The target was a bacterial DUF86 domain-containing protein: MTTAPKVWARLEFLVRVVRKECRHLLTTNARLFDGGLDLEQLRRLEETPDTAERVEAFVGRFGRLQDTVGDKLLPLLLALLGEKAGSAIDNLDLAERLGWIESTEDWMTMRNLRNQMVHEYVEDMQIFHEALWSGHRFVSRLTGSAENMLNEIERRNAER

The starting design was a 64-residue minibinder: MIKEFFKAFAEADRLYKKYWKLFDGEANMKILKEVDKLEEEHGESSEAYKKISELLKEKLKEKE

Modelled complex:
Amino acid sequence: MTTAPKVWARLEFLVRVVRKECRHLLTTNARLFDGGLDLEQLRRLEETPDTAERVEAFVGRFGRLQDTVGDKLLPLLLALLGEKAGSAIDNLDLAERLGWIESTEDWMTMRNLRNQMVHEYVEDMQIFHEALWSGHRFVSRLTGSAENMLNEIERRNAER
Amino acid sequence: MIKEFFKAFAEADRLYKKYWKLFDGEANMKILKEVDKLEEEHGESSEAYKKISELLKEKLKEKE
């Protein structure tokens, strides 16, 4: 059992990390998608390093924010509330009941999209393209879930 | 190359998930800080994920 001062120190660090990751994901999301991203561009990634780097950054940042929020921030925030640690799915279900995420199913869909991006780049560029756009459409839900948890931490910190 | 990126990303992700399950909260926070520094130094790149994998392999061997 971690003492309350250690939990708050860890939360403060994670808040800074999550804010940085949200900013980075939103920046990359805009850079990659705002001008459109078509299948032909993806077929030429080996020849277009600037686009390839934006795809890399998007995939990395999309997956990283999911991991940081779901596997690091959420369990620690639940511990601050006195909740017992559960499985990853148990934690997501509780986050849904608390209104921090829209649904556990959406979260699992986002996880599957990241894995699909990694797999389908090698196997099927059309499916990879579809996965990137689906991930793009989830960005606001992912960052919104992160913000809900950051807001909860900020409210509790102000009440200390 | 983007193929190299996806390969490095997947390996780092696999090791990171394994590490996170095996260690307590203090160790997990230390590794998160080290990973964050590597990403600041190298960006979201094949090099960053290769270095993250090297770090995680070293830490996992210490447990064994």
């Amino acid at each position: 059992m971690t003492t309350a001062p250690k939990v708050w120190a860890r939360l403060e660090f994670l808040v800074r990390v999550v804010r940085k990751e949200c900013r980075h994901l939103l920046t990359t999301n805009a850079r990659l998608f705002d001008g459109g991203l078509d299948l032909e561009q993806l077929r030429r990634l080996e020849e277009t390093p600037d686009t390839a780097e934006r795809v890399e950054a998007f995939v990395g940042r999309f997956g990283r924010l999911q991991d940081t929020v779901g596997d690091k921030l959420l369990p620690l925030l639940l511990a601050l509330l006195g909740e017992k640690a559960g499985s990853a799915i148990d934690n997501l279900d509780l986050a849904e009941r608390l209104g921090w995420i829209e649904s556990t199913e959406d979260w699992m869909t986002m996880r599957n999209l990241r894995n699909q991006m990694v797999h389908e780049y090698v196997e099927d560029m059309q499916i990879f393209h579809e996965a990137l756009w689906s991930g793009h459409r989830f960005v606001s839900r992912l960052t919104g879930s992160a913000e809900n948890m950051l807001n909860e931490i900020e409210r509790r910190n102000a009440e200390r | 190359m983007i193929k190299e990126f996806f390969k490095a990303f997947a390996e780092a992700d696999r090791l990171y998930k394994k590490y996170w399950k095996l260690f307590d909260g203090e160790a997990n926070m230390k590794i998160l800080k080290e990973v964050d520094k590597l990403e600041e130094e190298h960006g979201e790149s094949s090099e960053a994920y290769k270095k993250i994998s090297e770090l995680l392999k070293e830490k996992l061997k210490e447990k064994e």

The site lay across target helices. One hydrophobic patch, around Val59, Val118 and Tyr121, met the binder's first helix, and another, around Phe13 and Leu14, met its second. Charged target residues bordered both, among them Arg10, Lys20, Arg64, Asp67, Lys72 and Arg114. All structures and binding effects described here were computed, and no binder was made or measured.

The first design carried the swap F5N and scored below the starting sequence. The binder's Phe5 had rested against target Glu56, and with asparagine there the model found no reliable binding position. A small polar amide probably could not replace the ring's broad nonpolar surface.

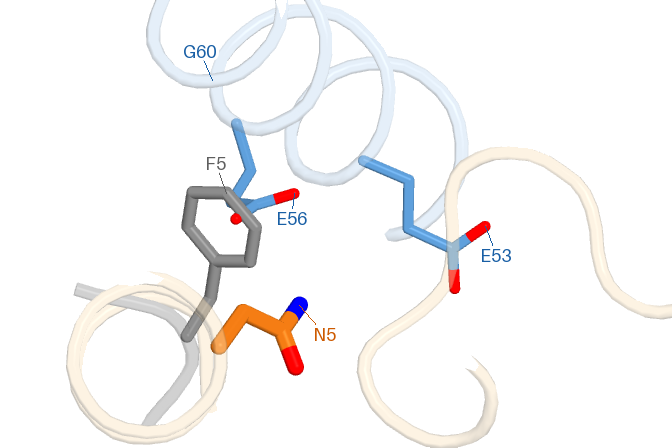
F5N near target Glu53, Glu56 and Gly60, with the old side chain in gray, the new one in orange and target residues in blue. Each close-up shows one of several predicted models, with close polar atoms joined by dashes; the discussion ignores those that don't recur across predictions.

F5S was predicted to impair binding. Serine, smaller still, also left the binder's placement uncertain. Together the two swaps suggested that position 5 needed bulk, whether to cover target Glu56 or to support the binder's own fold.

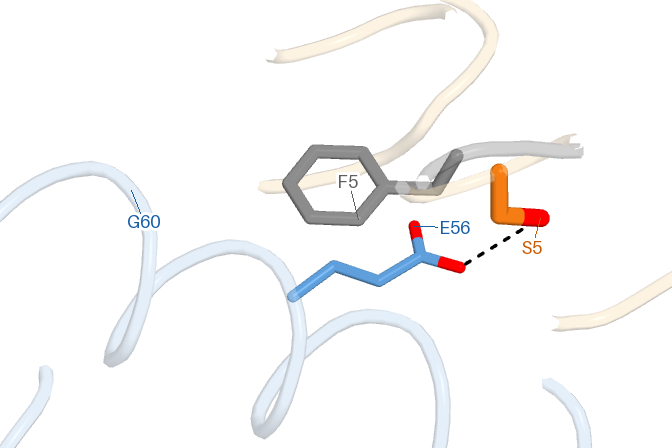
F5S beside target Glu56 and Gly60.

A design combining F5N, E26W and E39V scored below the start. It gave up the glutamates that had formed salt bridges to target Arg10 and Arg64, and yielded no dependable complex. Since F5N was unfavorable alone, the effects of the other swaps remained unknown.

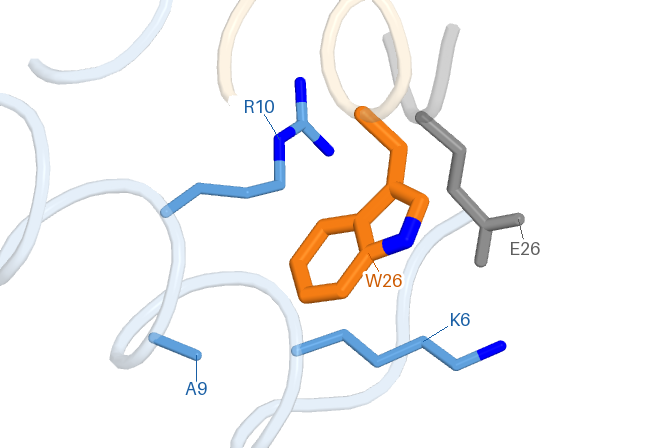
E26W near target Lys6, Ala9 and Arg10.

With I2V and W20H, the design scored about level with the start, which remained the running best. The shorter valine kept target Leu45, Ala52 and Tyr121 but no longer reached Val55 or Glu56. Histidine exchanged tryptophan's hydrogen bond to the target's Asp71 backbone for one to Lys72. These changes were either minor or mutually offsetting.

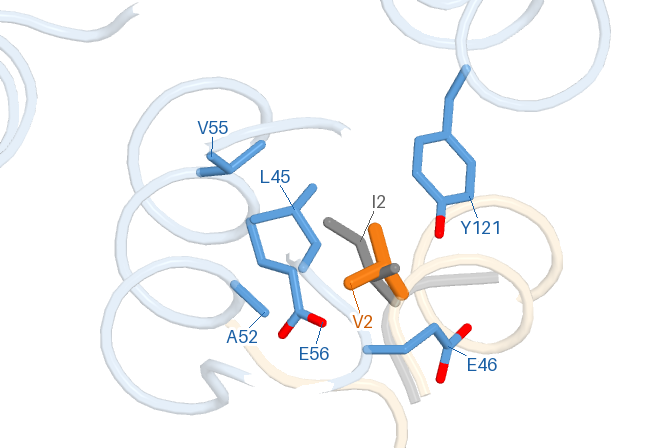
I2V among target Leu45, Glu46, Ala52, Val55, Glu56 and Tyr121.

Pairing L32I with Y49S was predicted to impair binding. Binder Leu32 had lain against target Phe13 and Lys72, while binder Tyr49 only grazed target Gly60. The variant could not be placed with confidence. Isoleucine's lower helix propensity or the loss of tyrosine's bulk might have been responsible.

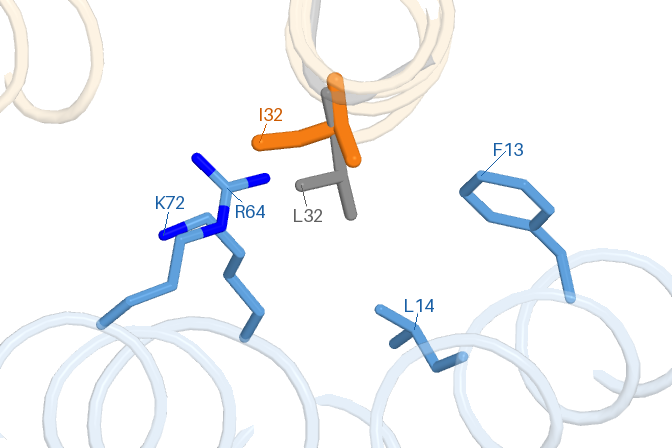
L32I, laid onto the earlier design's pose, with target Phe13, Leu14, Arg64 and Lys72.

D13T with Y16N scored above the start and became the running best. Binder Asp13 had bridged to target Arg114 but also sat near the like-charged Asp67; neutral threonine only brushed them. Binder Asn16 lost the tyrosine's hydrogen bond and packing with target Lys72. Relief of charge repulsion may have outweighed these losses, although neither swap could be credited alone.

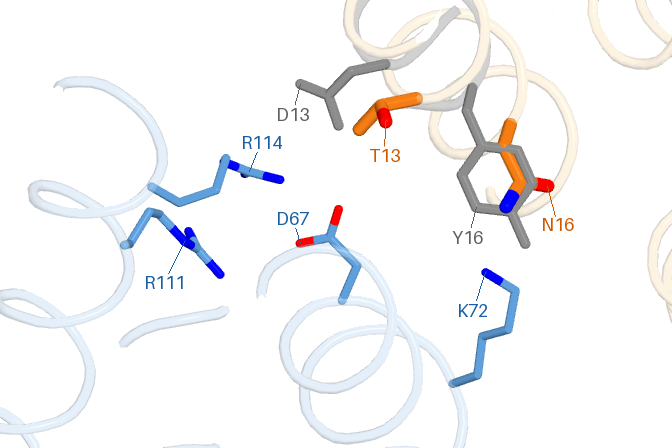
D13T and Y16N facing target Asp67, Lys72, Arg111 and Arg114.

A design with F5Y, F6Y, D36E and E40Y scored far below the running best, and its binding position was unresolved. Binder Phe5 had covered target Glu56, and binder Phe6 had nestled among target Val59, Val118, Tyr121 and Phe128, where an added hydroxyl could be costly to bury. The other swaps lengthened one acidic partner of target Lys20 and removed the other. Any of these changes could have contributed.

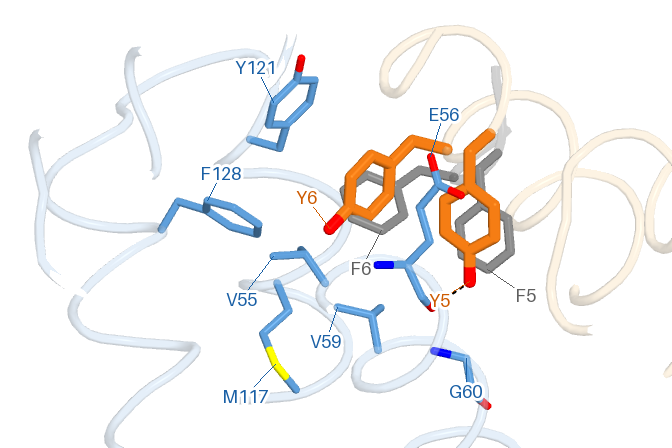
F6Y and F5Y near target Val55, Glu56, Val59, Tyr121 and Phe128.

The single swap F6L was predicted to improve binding and was kept. Leucine retained the phenylalanine's contacts with target Val59, Val118 and Tyr121 and gave up Phe128. No new contact explained the gain, but a smaller hydrophobic side chain may have fitted this patch with less crowding.

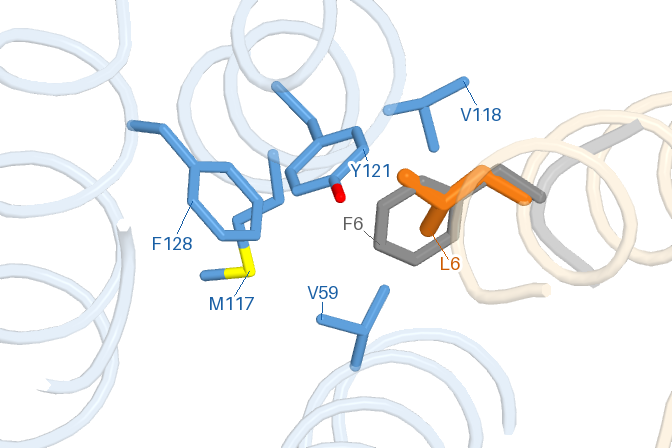
F6L among target Val59, Met117, Val118, Tyr121 and Phe128.

E39L, in the second helix, scored above the running best and replaced it. The glutamate had paired with target Lys20 and leaned on Arg64; leucine kept only the Arg64 contact. Elsewhere, binder Met1 reached target Pro49, while binder Leu6 and Met29 drew away from target Val59 and Phe13, respectively. An arginine has a nonpolar stem that leucine can cover, and the salt bridge may have been dispensable because binder Asp36 and Glu40 also engaged that lysine.

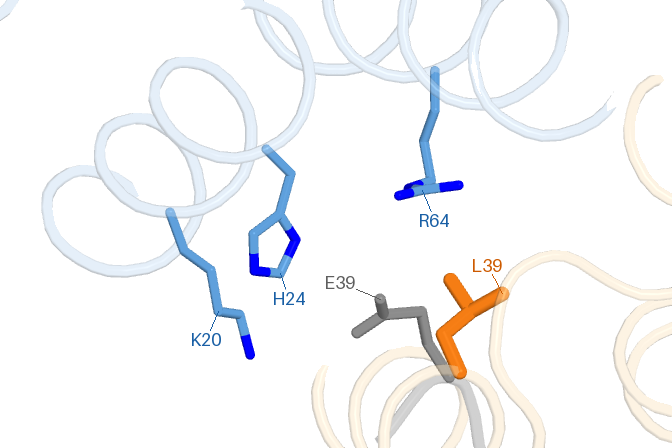
E39L beside target Lys20, His24 and Arg64.

D36L was predicted to impair binding severely. It removed the salt bridge from binder Asp36 to target Lys20, and no trustworthy arrangement of the complex emerged. In this sequence, losing a second acid near the lysine may have been too costly, though there were no new contacts from which to judge.

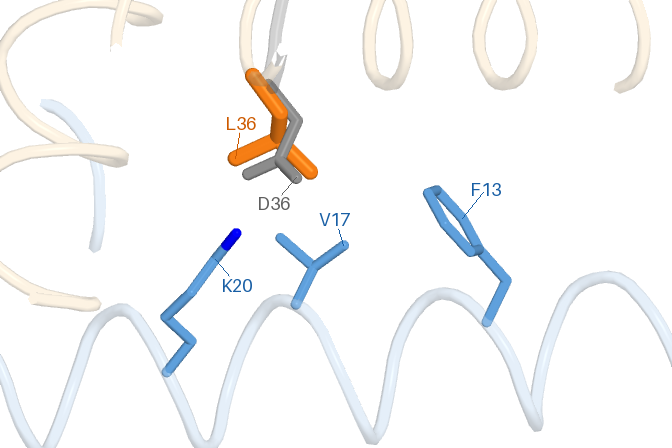
D36L, laid onto the earlier design's pose, with target Phe13, Val17 and Lys20.

Together, L6Y and E40D scored far below the running best. Binder Leu6 had by then touched only target Tyr121, whereas tyrosine also reached Val59, Val118 and Phe128. The shorter acid at position 40 preserved the bridge to target Lys20, and binder Met1 lost target Pro49. The contacts did not account for so large a drop. Crowding or burial of the tyrosine's hydroxyl was a plausible cause, but E40D could not be excluded.

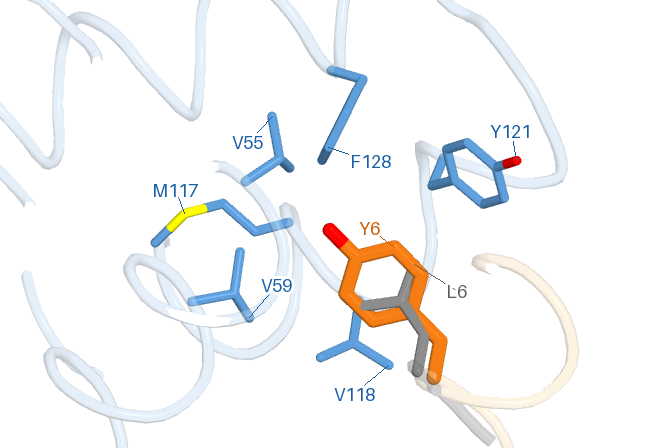
L6Y among target Val55, Val59, Met117, Val118, Tyr121 and Phe128.

K37D with E44D left predicted binding essentially unchanged, and the pair was not kept. Binder position 37 made no lasting contact with the target as either lysine or aspartate. In the loop after the second helix, binder Asp44 held the glutamate's salt bridge to target Arg64 and added one to Arg61, while losing touch with Gly60. Either acid appeared to suit this basic edge of the site.

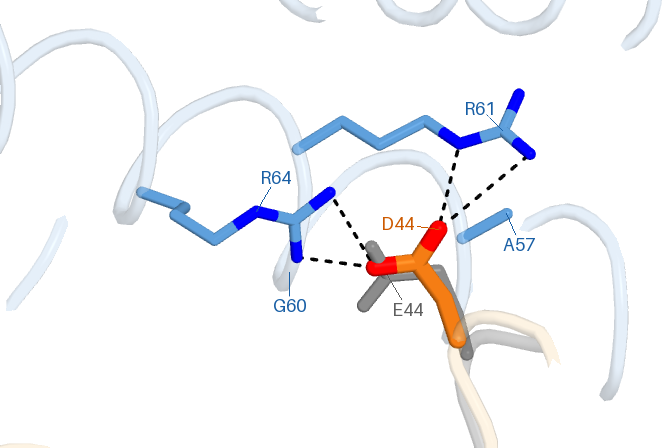
E44D near target Ala57, Gly60, Arg61 and Arg64.

A design carrying L6F, T13D and L39E scored far below the running best. All three swaps restored starting residues. Binder Phe6 again spread from target Tyr121 to Val59, Val118 and Phe128; binder Asp13 recovered both its bridge to target Arg114 and its closeness to Asp67; and binder Glu39 lay against target Arg64, as leucine had, without a salt bridge. The result supported the earlier choices as a group and showed that a more extensive set of contacts need not be a more favorable one.

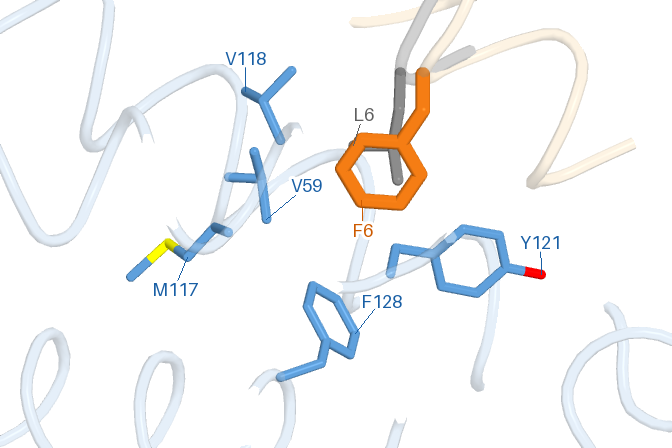
L6F among target Val59, Met117, Val118, Tyr121 and Phe128.

N28Q, L32M and S46A were together predicted to improve binding, and all were carried forward. Binder Asn28 had lacked a steady partner, but the longer glutamine formed a hydrogen bond to target Arg10. Binder Met32 kept the leucine's contacts with target Phe13, Leu14 and Lys72 and extended to Val17. Binder Phe5 also gained target Val59, and binder Met29 regained target Phe13. Position 46 stayed off the interface, where alanine may have steadied the third helix. Longer reach from the second helix was a reasonable explanation, although the swaps were not separated.

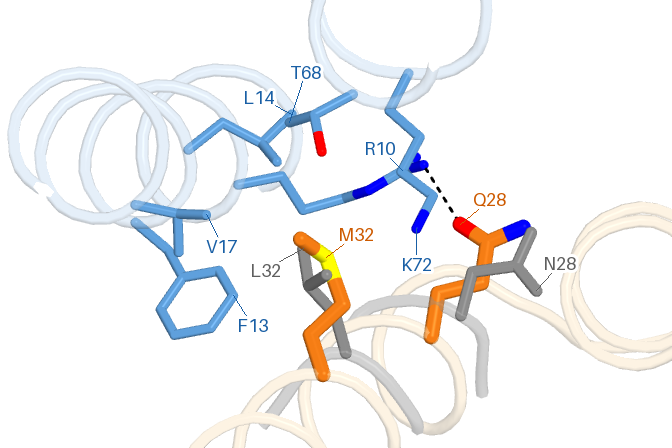
L32M and N28Q facing target Arg10, Phe13, Leu14, Val17, Thr68 and Lys72.

The combination of I2Y, W20K, K33M and D36W scored far below the running best. Binder Tyr2 kept the isoleucine's contacts and added target Phe128 and a backbone hydrogen bond with Glu46. Binder Lys20 bridged to target Asp71 in place of tryptophan's packing on Lys72, and binder Met33 touched target Phe13 as lysine had. Binder Trp36 rested on target Lys20 but could not pair with its charge. Among other shifts, binder Gln28 turned from target Arg10 to Lys72, and binder Met32 lost target Phe13. The two new aromatic side chains may have disturbed the seating of the helices.

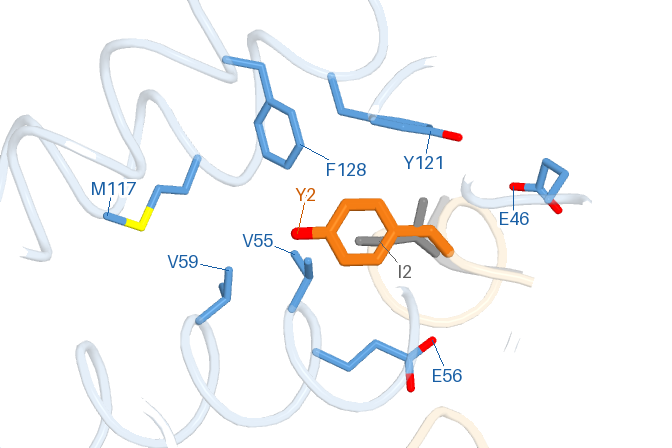
I2Y near target Glu46, Val55, Glu56, Tyr121 and Phe128.

With F23A, D36L, H42Y and S53A, the design scored above the running best and took its place. Binder Leu36 traded the aspartate's bridge to target Lys20 for hydrophobic contact with Val17, leaving binder Glu40 to pair with the lysine. The other three positions had no persistent target contact before or after. D36L alone had been strongly unfavorable in an earlier sequence, so its effect seemed to depend on context. The accompanying swaps may have adjusted the fold, or binder Met32, now also on target Val17, may have given leucine a better neighbor.

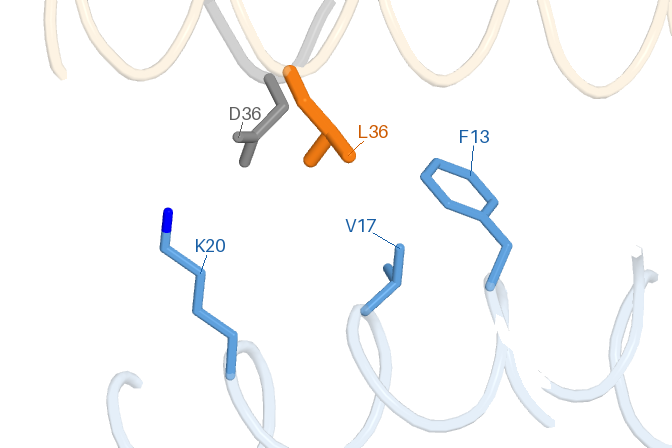
D36L beside target Phe13, Val17 and Lys20.

T13N, W20Y and M29D were jointly predicted to impair binding. Binder position 13 remained at the margin of target Arg114, and tyrosine lay on target Lys72 as tryptophan had. The clearest change was at binder position 29, where methionine's packing against target Arg10 and Phe13 gave way to salt bridges with Arg10 and Lys72. These may not have repaid the lost nonpolar contact and the cost of stripping water from an aspartate, though the other swaps could have shared the blame.

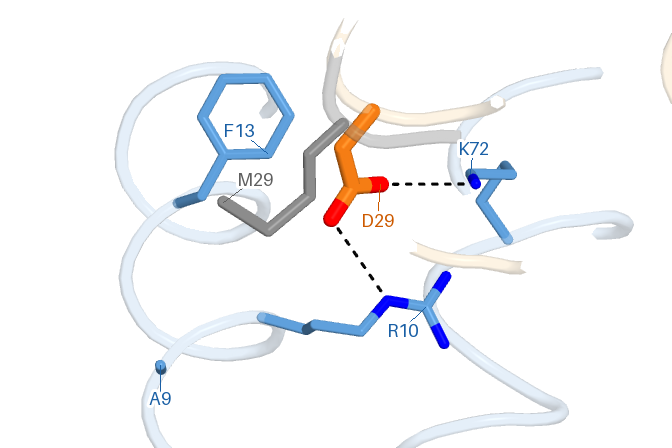
M29D near target Ala9, Arg10, Phe13 and Lys72.

F9S with K17H scored below the running best. Binder Phe9 had covered target Val59, Gly60, Gly63, Arg114 and Val118, and serine held on to none of them. Histidine at binder position 17 eased the lysine's closeness to target Arg111 and Arg114 but forfeited its bridge to Asp71. Binder Glu40 also lost its bridge to target Lys20. Glycines leave a shallow hollow on a helix that a flat ring can fill, so emptying it was a likely, though unisolated, cause.

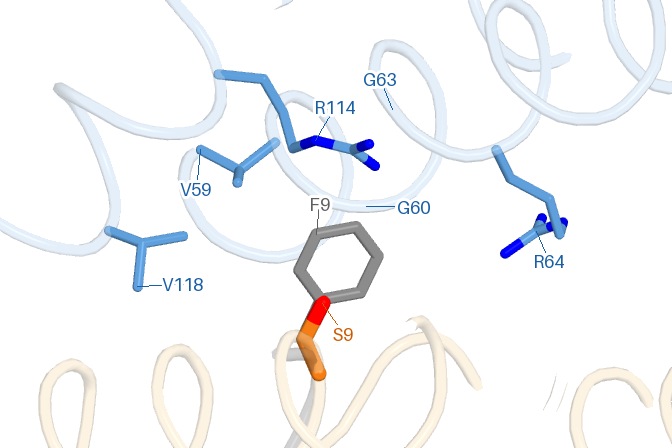
F9S facing target Val59, Gly60, Gly63, Arg64, Arg114 and Val118.

The best design overall was the one that introduced F23A, D36L, H42Y and S53A, on top of F6L, D13T, Y16N, N28Q, L32M, E39L and S46A. It scored far above the start, and its interface was predicted with confidence.

Its sequence was: MIKEFLKAFAEATRLNKKYWKLADGEAQMKIMKEVLKLLEEYGESAEAYKKIAELLKEKLKEKE

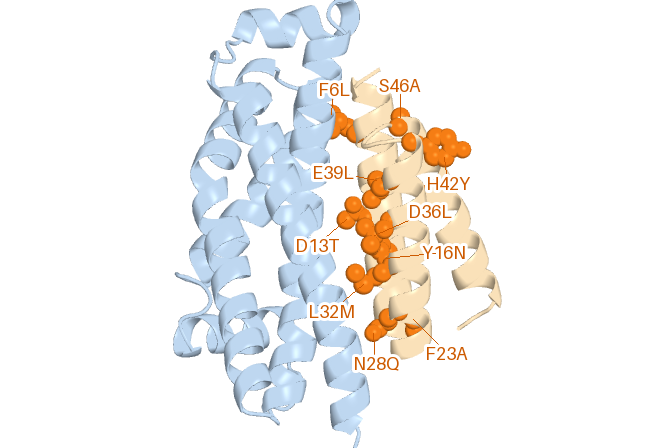
The whole final complex, with the target in pale blue, the binder in pale orange and the side chains that differ from the start as orange spheres.

The predictions favored a binder that covered both hydrophobic patches with side chains of suitable size. On the first helix, this meant an aliphatic residue at position 2, phenylalanine at 5, leucine at 6 beside target Tyr121, and phenylalanine at 9 over target Gly60 and Gly63. Small neutral residues at 13 and 16 were favored as a pair, with binder Lys17 reaching target Asp71 and binder Trp20 resting on target Lys72. On the second helix, the preferred sequence placed methionines at 29 and 32 against target Phe13, glutamine at 28 toward target Arg10, and leucine at 39 along target Arg64. Leucine at 36 was favored only in the company of the later swaps. Acids remained at the rim, with binder Glu40 meeting target Lys20 and binder Glu44 meeting target Arg61 and Arg64.

The predictions disfavored small polar residues at binder position 5 and an aromatic ring in place of leucine at 6. Less certainly, because the swaps came in groups, they disfavored serine at 9, aspartate at 13 or 29, and large aromatics at 2 and 36. Extra contacts and salt bridges were not enough by themselves to improve predicted binding to this target.